# Tuning an antibody against a Strongyloidea kinase domain protein

The target is a protein kinase domain-containing protein from Strongyloidea.

Target sequence, possibly a single domain: MKLPIKWLAPETITTFTFSLKTDVFSFGVMVYEIFADGAEPWDGQTNAEVKVAVTEGKCLTFPKCTPEKLRKFFIQRVFAKNPALRATMAEVRLHSA

Starting antibody Fv, numbered sequentially along each chain: VH: EVQLQESGAELMKPGASVKISCKATGYTDTVYDIEWIKQRPGHSLEWIGEIWPGVPSIYYNEKVKGKVTFTADASSNTAYMQLSSLTSEDSAVYYCARDEDGLAYWGQGTTLTVSS VL: DIELTQSPATLSVTPGDSVSLSCRASQSFDKYLHWYQQKSHESPRLLIKYTSTLESGIPSRFSGSGSGTDFTLSINSVETEDFGVYFCQQHYRNPVTFGGGTKLDIK

The two are predicted to dock like this:
Amino acid sequence: MKLPIKWLAPETITTFTFSLKTDVFSFGVMVYEIFADGAEPWDGQTNAEVKVAVTEGKCLTFPKCTPEKLRKFFIQRVFAKNPALRATMAEVRLHSA
Amino acid sequence: EVQLQESGAELMKPGASVKISCKATGYTDTVYDIEWIKQRPGHSLEWIGEIWPGVPSIYYNEKVKGKVTFTADASSNTAYMQLSSLTSEDSAVYYCARDEDGLAYWGQGTTLTVSS
Amino acid sequence: DIELTQSPATLSVTPGDSVSLSCRASQSFDKYLHWYQQKSHESPRLLIKYTSTLESGIPSRFSGSGSGTDFTLSINSVETEDFGVYFCQQHYRNPVTFGGGTKLDIK
């Protein structure tokens, strides 16, 4: 089975963990695709390179067209490496209001 | 209100390296970007790249790949841009700025002069 | 990279005149265009964001419009403090790019 590495939370990559918090992370990657007009996340990088980047805590940088408030929120709370610090979907809805 | 304070003007010889600082004050956000912009005399503005301190997240304009290195000290809210192997083409004013749905906050600029 | 072409390069006017500055993009990117003013020996100042939204503290004589690839900065009744160089900037994709600038000079 091939995993969609570029959409996975770091704990899914490292320990095969799936949770509501990994859903939040993957949702953030899908939002990236919307603002990037469907561009592939981590374009030009291999799955191996992405695994390293994500497990080190690096995250996608949203296009400049993204409202700055959302860019900050996604970097800080949606793409947080530690799932305990990662936002819940309820928090994502409130912040987008 | 956010204010950006850059380090002072630099006079350098070709081949040297220089490190320009940008200290942010008056902000309330825990996550922010610092954007770097170059302006040669009489020329337009050229975006060098951005850094998100503490994340880390860095993006360089392809045109400056290998010339420029961004670093930051999140505890002092200071971003740095190092320019290496200086040539006369690097003589310019260098601005740091912050993106708040547009580059709303700018440093005062650091003038770099590279002369033989 | 998205190229921005500003015209004219220089515009000479008398205070009180109304002017329009053009910025043309090499590709369409909706409304993600900003305008900046730069006076001699100063940092750029954000004037207009998202094509038409006036930044806080900017006089209402400034306005922006445009669609597709054609964008305009308008100054109604130019004042002496308005002379300087004006840059457009696309805020859509990295690398961020600026137009070549339009210098607004006193006639």
């Amino acid at each position: 089975m091939k995993l969609p590495i570029k959409w996975l939370a770091p704990e899914t990559i490292t320990t095969f963990t799936f949770s509501l918090k990994t859903d939040v992370f993957s949702f953030g990657v899908m939002v990236y695709e919307i603002f990037a007009d469907g561009a592939e996340p981590w374009d030009g990088q291999t799955n191996a390179e992405v695994k390293v980047a994500v497990t080190e805590g690096k995250c996608l940088t949203f296009p400049k067209c993204t409202p700055e408030k959302l860019r900050k929120f996604f970097i800080q709370r949606v793409f947080a490496k530690n799932p305990a610090l990662r936002a819940t979907m309820a928090e994502v809805r409130l912040h987008s209001a | 209100e956010v204010q950006l304070q850059e380090s002072g003007a630099e006079l350098m010889k070709p081949g040297a390296s220089v490190k320009i600082s940008c200290k942010a004050t008056g902000y309330t956000d825990t996550v922010y970007d610092i954007e770097w912009i170059k302006q040669r005399p009489g020329h337009s503005l050229e975006w060098i790249g951005e850094i998100w301190p503490g994340v880390p997240s860095i993006y360089y304009n392809e045109k400056v790949k290998g010339k420029v290195t961004f670093t930051a000290d999140a505890s002092s809210n200071t971003a740095y841009m190092q320019l290496s192997s200086l040539t006369s083409e690097d003589s310019a004013v260098y601005y740091c700025a912050r993106d708040e749905d547009g580059l709303a906050y700018w440093g005062q600029g650091t003038t770099l002069t590279v002369s033989s | 990279d998205i190229e921005l072409t500003q015209s004219p390069a220089t515009l000479s006017v008398t205070p009180g005149d109304s002017v329009s500055l053009s910025c043309r993009a090499s590709q369409s990117f909706d409304k993600y265009l900003h305008w900046y003013q730069q006076k001699s020996h100063e940092s750029p100042r954000l004037l207009i964001k998202y094509t038409s939204t006036l930044e806080s503290g900017i006089p209402s004589r400034f306005s922006g419009s445009g669609s597709g690839t054609d964008f305009t900065l308008s100054i109604n009744s130019v004042e002496t403090e308005d002379f300087g160089v004006y840059f457009c900037q696309q805020h859509y994709r990295n690398p961020v790019t600026f137009g070549g600038g339009t210098k607004l000079d006193i006639k």

Every structure and binding effect here is computed rather than measured.

## The two CDR3 loops

Would heavy-chain D99N and D101Y, with light-chain Y92S and R93Y, count as affinity maturation? No, predicted affinity erodes badly. In the starting design, heavy-chain Asp99 forms salt bridges with target Lys64 and Arg71, and heavy-chain Asp101 hydrogen-bonds to the backbone of target Glu68. Light-chain Tyr92 and Arg93 both engage target Asp37. The variant cannot be placed reliably, perhaps because so much charge pairing disappears at once.

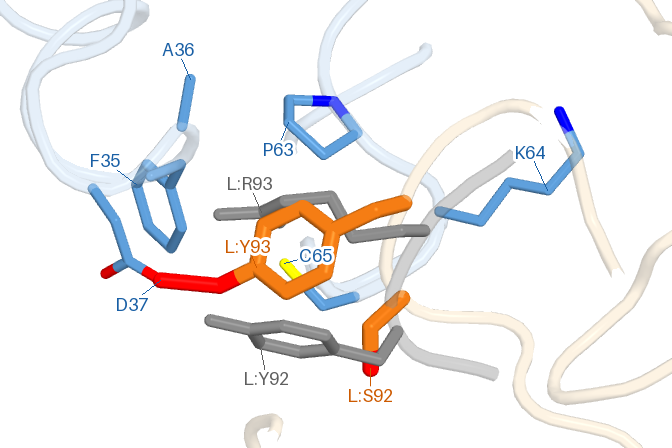
Light-chain R93Y and Y92S beside target Phe35, Asp37 and Cys65, with old side chains gray, new ones orange and target residues blue. Here and below, any dashes link polar atoms that lie close in one sampled model; the text follows the consensus of the predictions, so the two can differ.

Does heavy-chain D99E alone make a better binder? No, it is predicted to make a far worse one, with no dependable binding position. Glutamate keeps the charge that attracts target Lys64 and Arg71 but adds a carbon. With the surrounding loops as they stand, that reach may be awkward beside the target's negative Glu68.

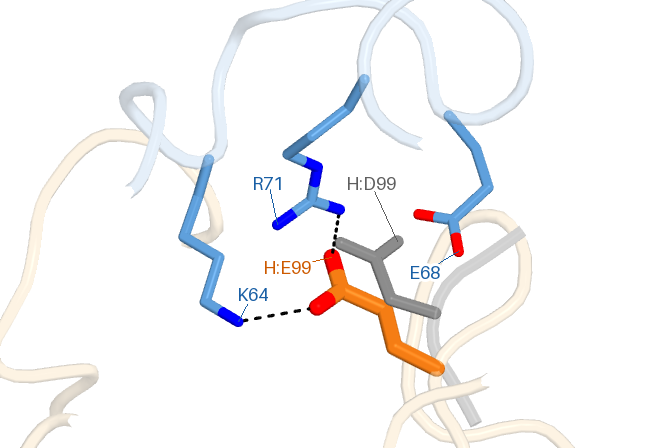
Heavy-chain D99E with target Lys64, Glu68 and Arg71.

Could light-chain H91L cost the binder some grip? Yes, the modelled grip loosens. Light-chain His91 rests against target Lys64 and hydrogen-bonds to its backbone. Leucine's placement is uncertain, but a branched side chain may fit here less well than a flat ring.

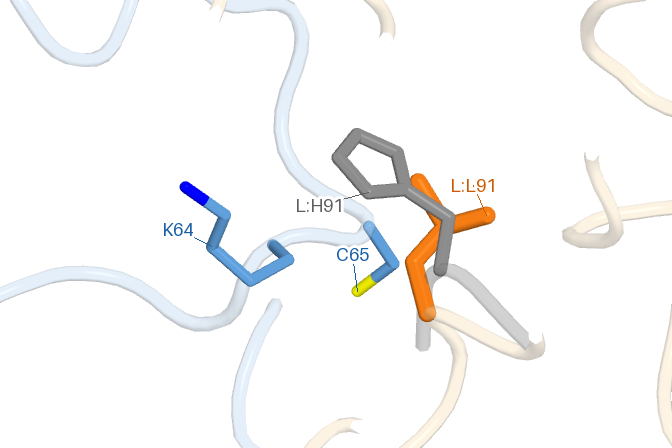
Light-chain H91L with target Lys64 and Cys65.

Is binding lost with light-chain Y92W? Yes, predicted binding declines steeply. The tyrosine lies against target Cys65 and hydrogen-bonds to target Asp37. Tryptophan is bulkier and lacks the hydroxyl. Either could matter, though the complex is too uncertain to tell.

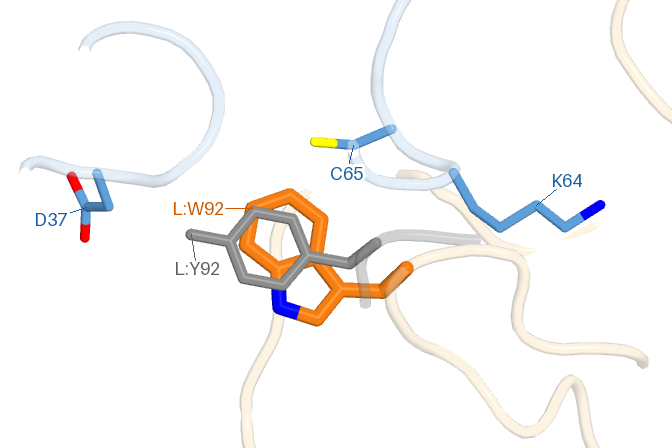
Light-chain Y92W with target Asp37, Lys64 and Cys65.

## Heavy-chain CDR1 and CDR2

What would you expect from heavy-chain D29Y? Expect much weaker binding. Heavy-chain Asp29 forms a salt bridge with target Lys72, which a neutral tyrosine cannot replace. That loss may contribute, although the variant has no trustworthy placement. The starting design is still the running best.

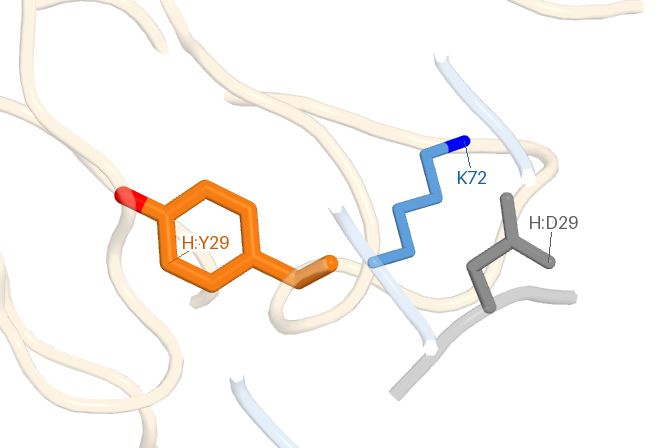
Heavy-chain D29Y, laid onto the earlier design's pose, with target Lys72.

What's the call on heavy-chain W52Y: keep, cut or indifferent? Keep, since predicted binding improves. Tryptophan leans on the target helix at Arg71, Lys72 and Ile75. Tyrosine still touches Ile75 and adds a hydrogen bond to Arg71, suggesting that a smaller ring with a polar tip suits this partly greasy, partly charged surface.

Nearby, heavy-chain Pro56 and Tyr59 gain contact with target Gly57 and Thr61, while heavy-chain Glu50 loses its salt bridge to target Arg71. This variant becomes the running best.

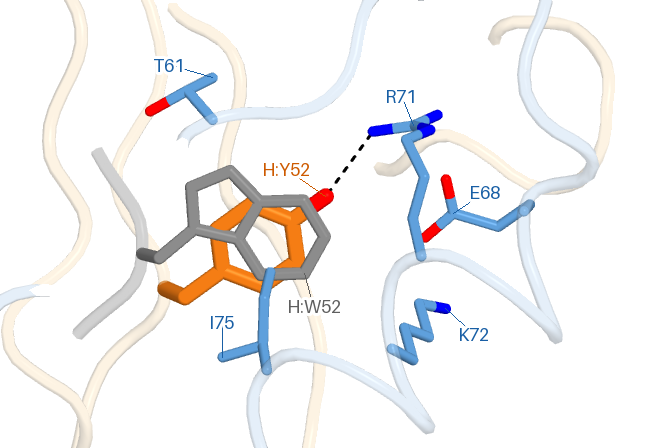
Heavy-chain W52Y with target Arg71, Lys72 and Ile75.

Would heavy-chain Y52W and S57Q, plus light-chain N94A, mature affinity? No, computed affinity stays about flat, and the running best stands. Heavy-chain Gln57 hydrogen-bonds to target Thr61 and the Cys59 backbone, where serine only grazes the surface. However, restoring tryptophan gives up the hydrogen bond to target Arg71, and light-chain Ala94 scarcely reaches target Lys64. Gains and losses may cancel.

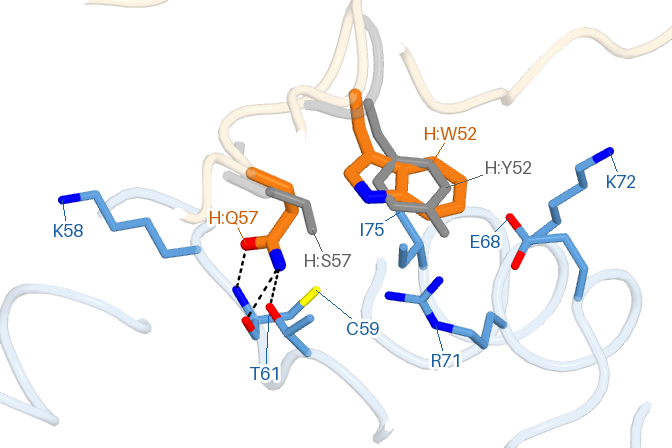
Heavy-chain Y52W and S57Q with target Cys59, Thr61, Arg71 and Ile75.

Do heavy-chain S57N and Y59T, with light-chain H91F, make a better binder? Yes, they are predicted to, and all three enter the running best. Heavy-chain Asn57 hydrogen-bonds to target Thr61 and the Cys59 backbone, while heavy-chain Thr59 loses the tyrosine's contact with Thr61. Light-chain Phe91 sets its ring against target Lys64 and Cys65. The amide and the ring are both plausible contributors, but neither is tested alone.

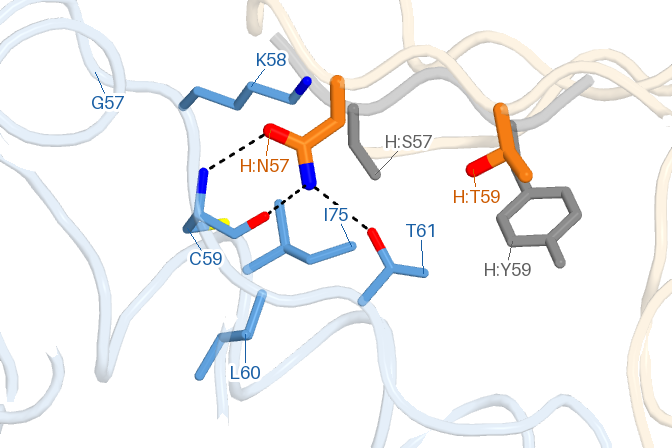
Heavy-chain S57N and Y59T with target Lys58, Cys59 and Thr61.

Could heavy-chain T30D loosen the grip? No, the modelled grip stays much as before. Threonine and aspartate both hydrogen-bond to target Gln76, and a charge seems to add little against this neutral partner. The change is not carried forward.

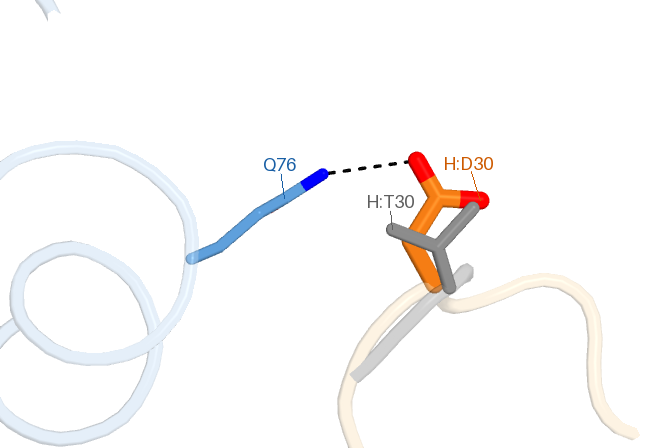
Heavy-chain T30D with target Gln76.

## Across the heavy-chain loops

Is binding lost with heavy-chain D33S, D99E and D101G? Yes, predicted binding declines, and the variant is set aside. Heavy-chain Glu99 keeps the salt bridge to target Arg71, and heavy-chain Gly101 reaches target Glu68 through its own backbone. Heavy-chain Ser33, however, gives up aspartate's salt bridge to target Lys72. That loss is a reasonable suspect, though it is not isolated.

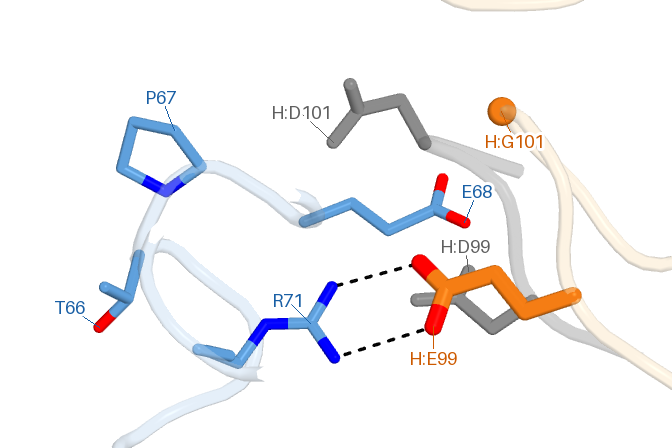
Heavy-chain D99E and D101G with target Pro67, Glu68 and Arg71.

What should you expect from heavy-chain P53V and T59Y with light-chain N94E? Expect stronger binding, probably. The restored heavy-chain Tyr59 touches and hydrogen-bonds to target Thr61, which threonine fails to hold. Light-chain Glu94 settles against target Lys64, where a negative charge should be welcome. Heavy-chain Val53 makes no lasting contact, so any effect it has is presumably indirect. All three join the running best.

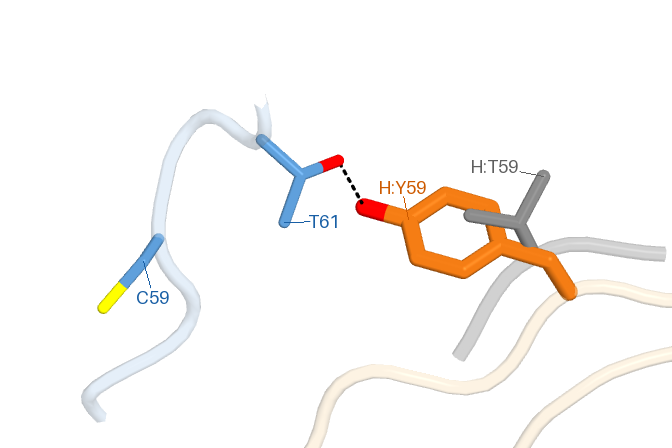
Heavy-chain T59Y with target Cys59 and Thr61.

Keep, cut or indifferent for heavy-chain D29S, V31F, P56E and D101V? Cut, as computed binding worsens sharply. Heavy-chain Phe31 spreads over target Lys72, Ile75 and Gln76, but the other three positions let go. Serine loses aspartate's bonds to target Lys72 and Gln76, glutamate loses proline's fit against target Gly57 and Lys58, and valine leaves target Glu68. One larger ring apparently cannot compensate.

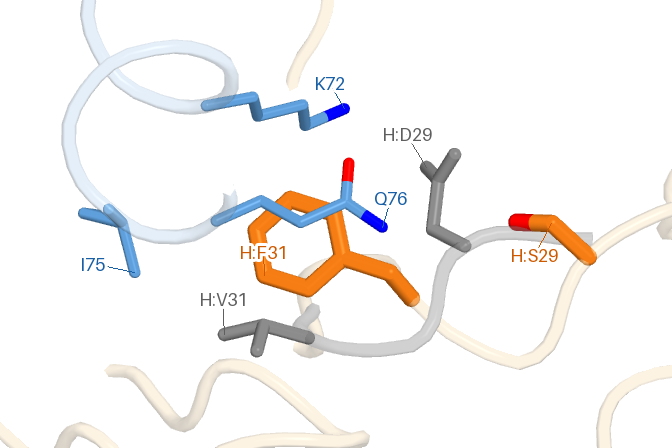
Heavy-chain V31F and D29S with target Lys72, Ile75 and Gln76.

Would heavy-chain D101G alone be an affinity-maturing change? No, predicted affinity stays roughly level. Aspartate touches target Glu68 and hydrogen-bonds to its backbone, whereas glycine only brushes it. That contact seems dispensable, perhaps because it also brings two acids together. The running best is unchanged.

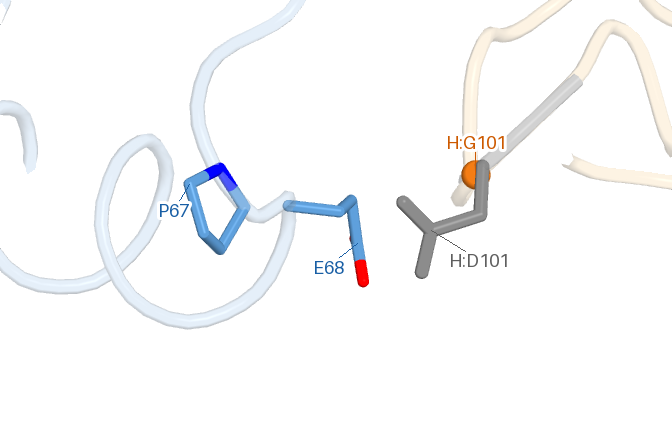
Heavy-chain D101G with target Pro67 and Glu68.

Do heavy-chain V31L, V55N and D99Y improve the binder? No, it is predicted to be worse, so none is kept. Heavy-chain Leu31 covers more of the target helix, and heavy-chain Asn55 meets target Ile75 instead of Cys59. Heavy-chain Tyr99 lies against target Lys64 and Glu68 but forfeits the salt bridge to Arg71. Bulk may be a poor substitute for that charge.

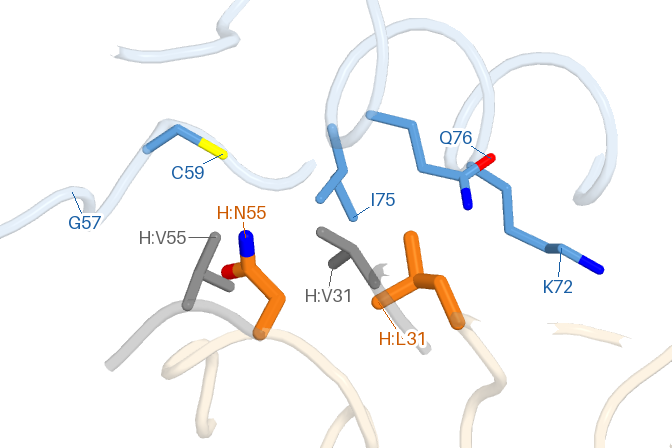
Heavy-chain V31L and V55N with target Cys59, Lys72, Ile75 and Gln76.

Could heavy-chain E35P, D99E and D101G, with light-chain F29I, cost some grip? No, the modelled grip tightens, making this the running best. Heavy-chain Glu99 holds the salt bridge to target Arg71 and adds a hydrogen bond from its backbone to target Lys72. The backbone of heavy-chain Gly101 bonds to target Glu68. Heavy-chain Pro35 drops a salt bridge to target Lys64, and light-chain position 29 has no stable contact before or after.

These contacts do not fully explain the gain. Since D99E fares poorly both alone in the starting design and alongside D33S and D101G, its value probably depends on the residues around it.

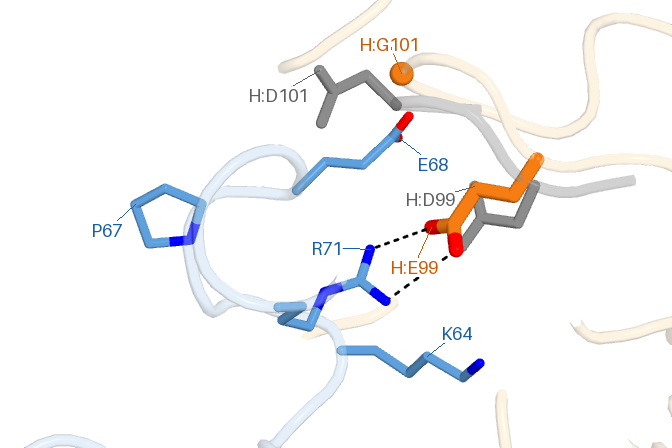
Heavy-chain D99E and D101G with target Lys64, Glu68 and Arg71.

## The target loop from Gly57 to Cys65

Is binding lost with heavy-chain N57K? Yes, predicted binding falls a long way, so asparagine stays. It nestles against target Lys58 and hydrogen-bonds to the backbone of target Cys59. The new lysine trades both contacts for target Thr61. Losing the backbone bond and bringing a positive charge near target Lys58 may both hurt.

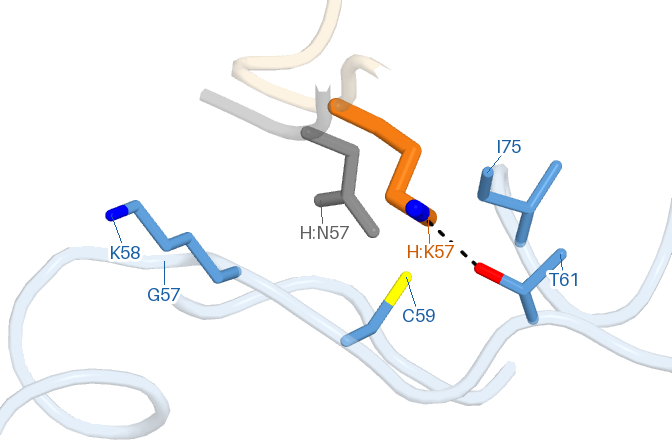
Heavy-chain N57K with target Lys58, Cys59 and Thr61.

What would you expect from heavy-chain G102F with light-chain Y32R and Y92M? Weaker binding is the prediction. Light-chain Arg32 adds a hydrogen bond to the backbone of target Cys65, which light-chain Met92, like the tyrosine before it, only skims. Heavy-chain Phe102 finds no stable partner, and heavy-chain Glu99 loses its salt bridge to target Arg71. Replacing a flexible glycine may distort their shared loop. The variant is dropped.

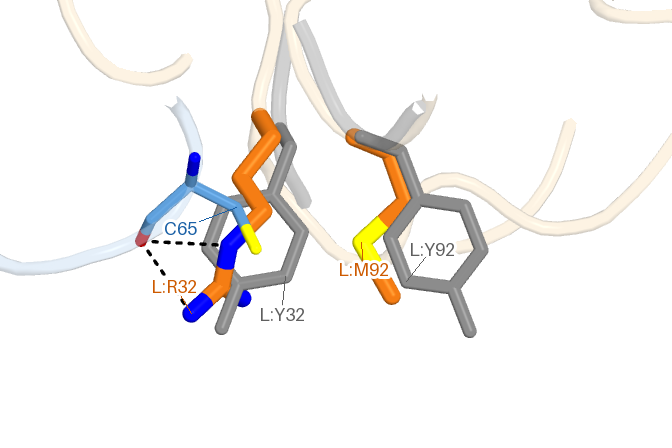
Light-chain Y32R and Y92M with target Cys65.

## The whole interface

The best design overall is: VH: EVQLQESGAELMKPGASVKISCKATGYTDTVYDIPWIKQRPGHSLEWIGEIYVGVPNIYYNEKVKGKVTFTADASSNTAYMQLSSLTSEDSAVYYCAREEGGLAYWGQGTTLTVSS VL: DIELTQSPATLSVTPGDSVSLSCRASQSIDKYLHWYQQKSHESPRLLIKYTSTLESGIPSRFSGSGSGTDFTLSINSVETEDFGVYFCQQFYREPVTFGGGTKLDIK

It carries heavy-chain E35P, W52Y, P53V, S57N, D99E and D101G, plus light-chain F29I, H91F and N94E. Its predicted binding is far better than the starting design's, and its interface is modelled with confidence.

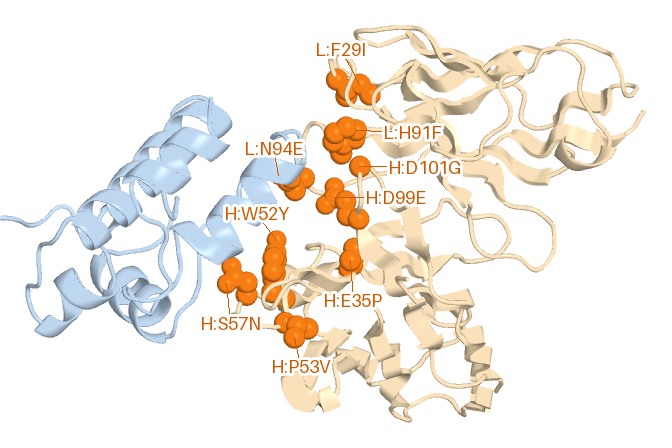
The whole final complex, with the target pale blue, the binder pale orange and side chains that differ from the start as orange spheres.

Along the target's Gly57 to Thr61 stretch, the predictions favor close fit and neutral hydrogen bonders. Heavy-chain Pro56 supplies shape, Asn57 offers an amide to the target backbone, and Tyr59 reaches target Thr61. At heavy-chain position 52, against target Ile75, they prefer tyrosine to tryptophan, the only gain traced to a single change. Modest side chains at heavy-chain Thr30 and Val31 suffice beside target Gln76.

For the target's positive charges, they favor acids: heavy-chain Asp33 and Glu50 and light-chain Glu94 around target Lys64, and one at heavy-chain position 99 for target Arg71, its best length depending on context. A flat ring at light-chain position 91 appears to suit target Lys64 and Cys65.

The clearest things to avoid are lysine at heavy-chain 57 and, at least in the starting design, tyrosine at heavy-chain 29, leucine at light-chain 91 and tryptophan at light-chain 92. The predictions also disfavor the combinations that put aromatic bulk at heavy-chain 99, 101 or 102.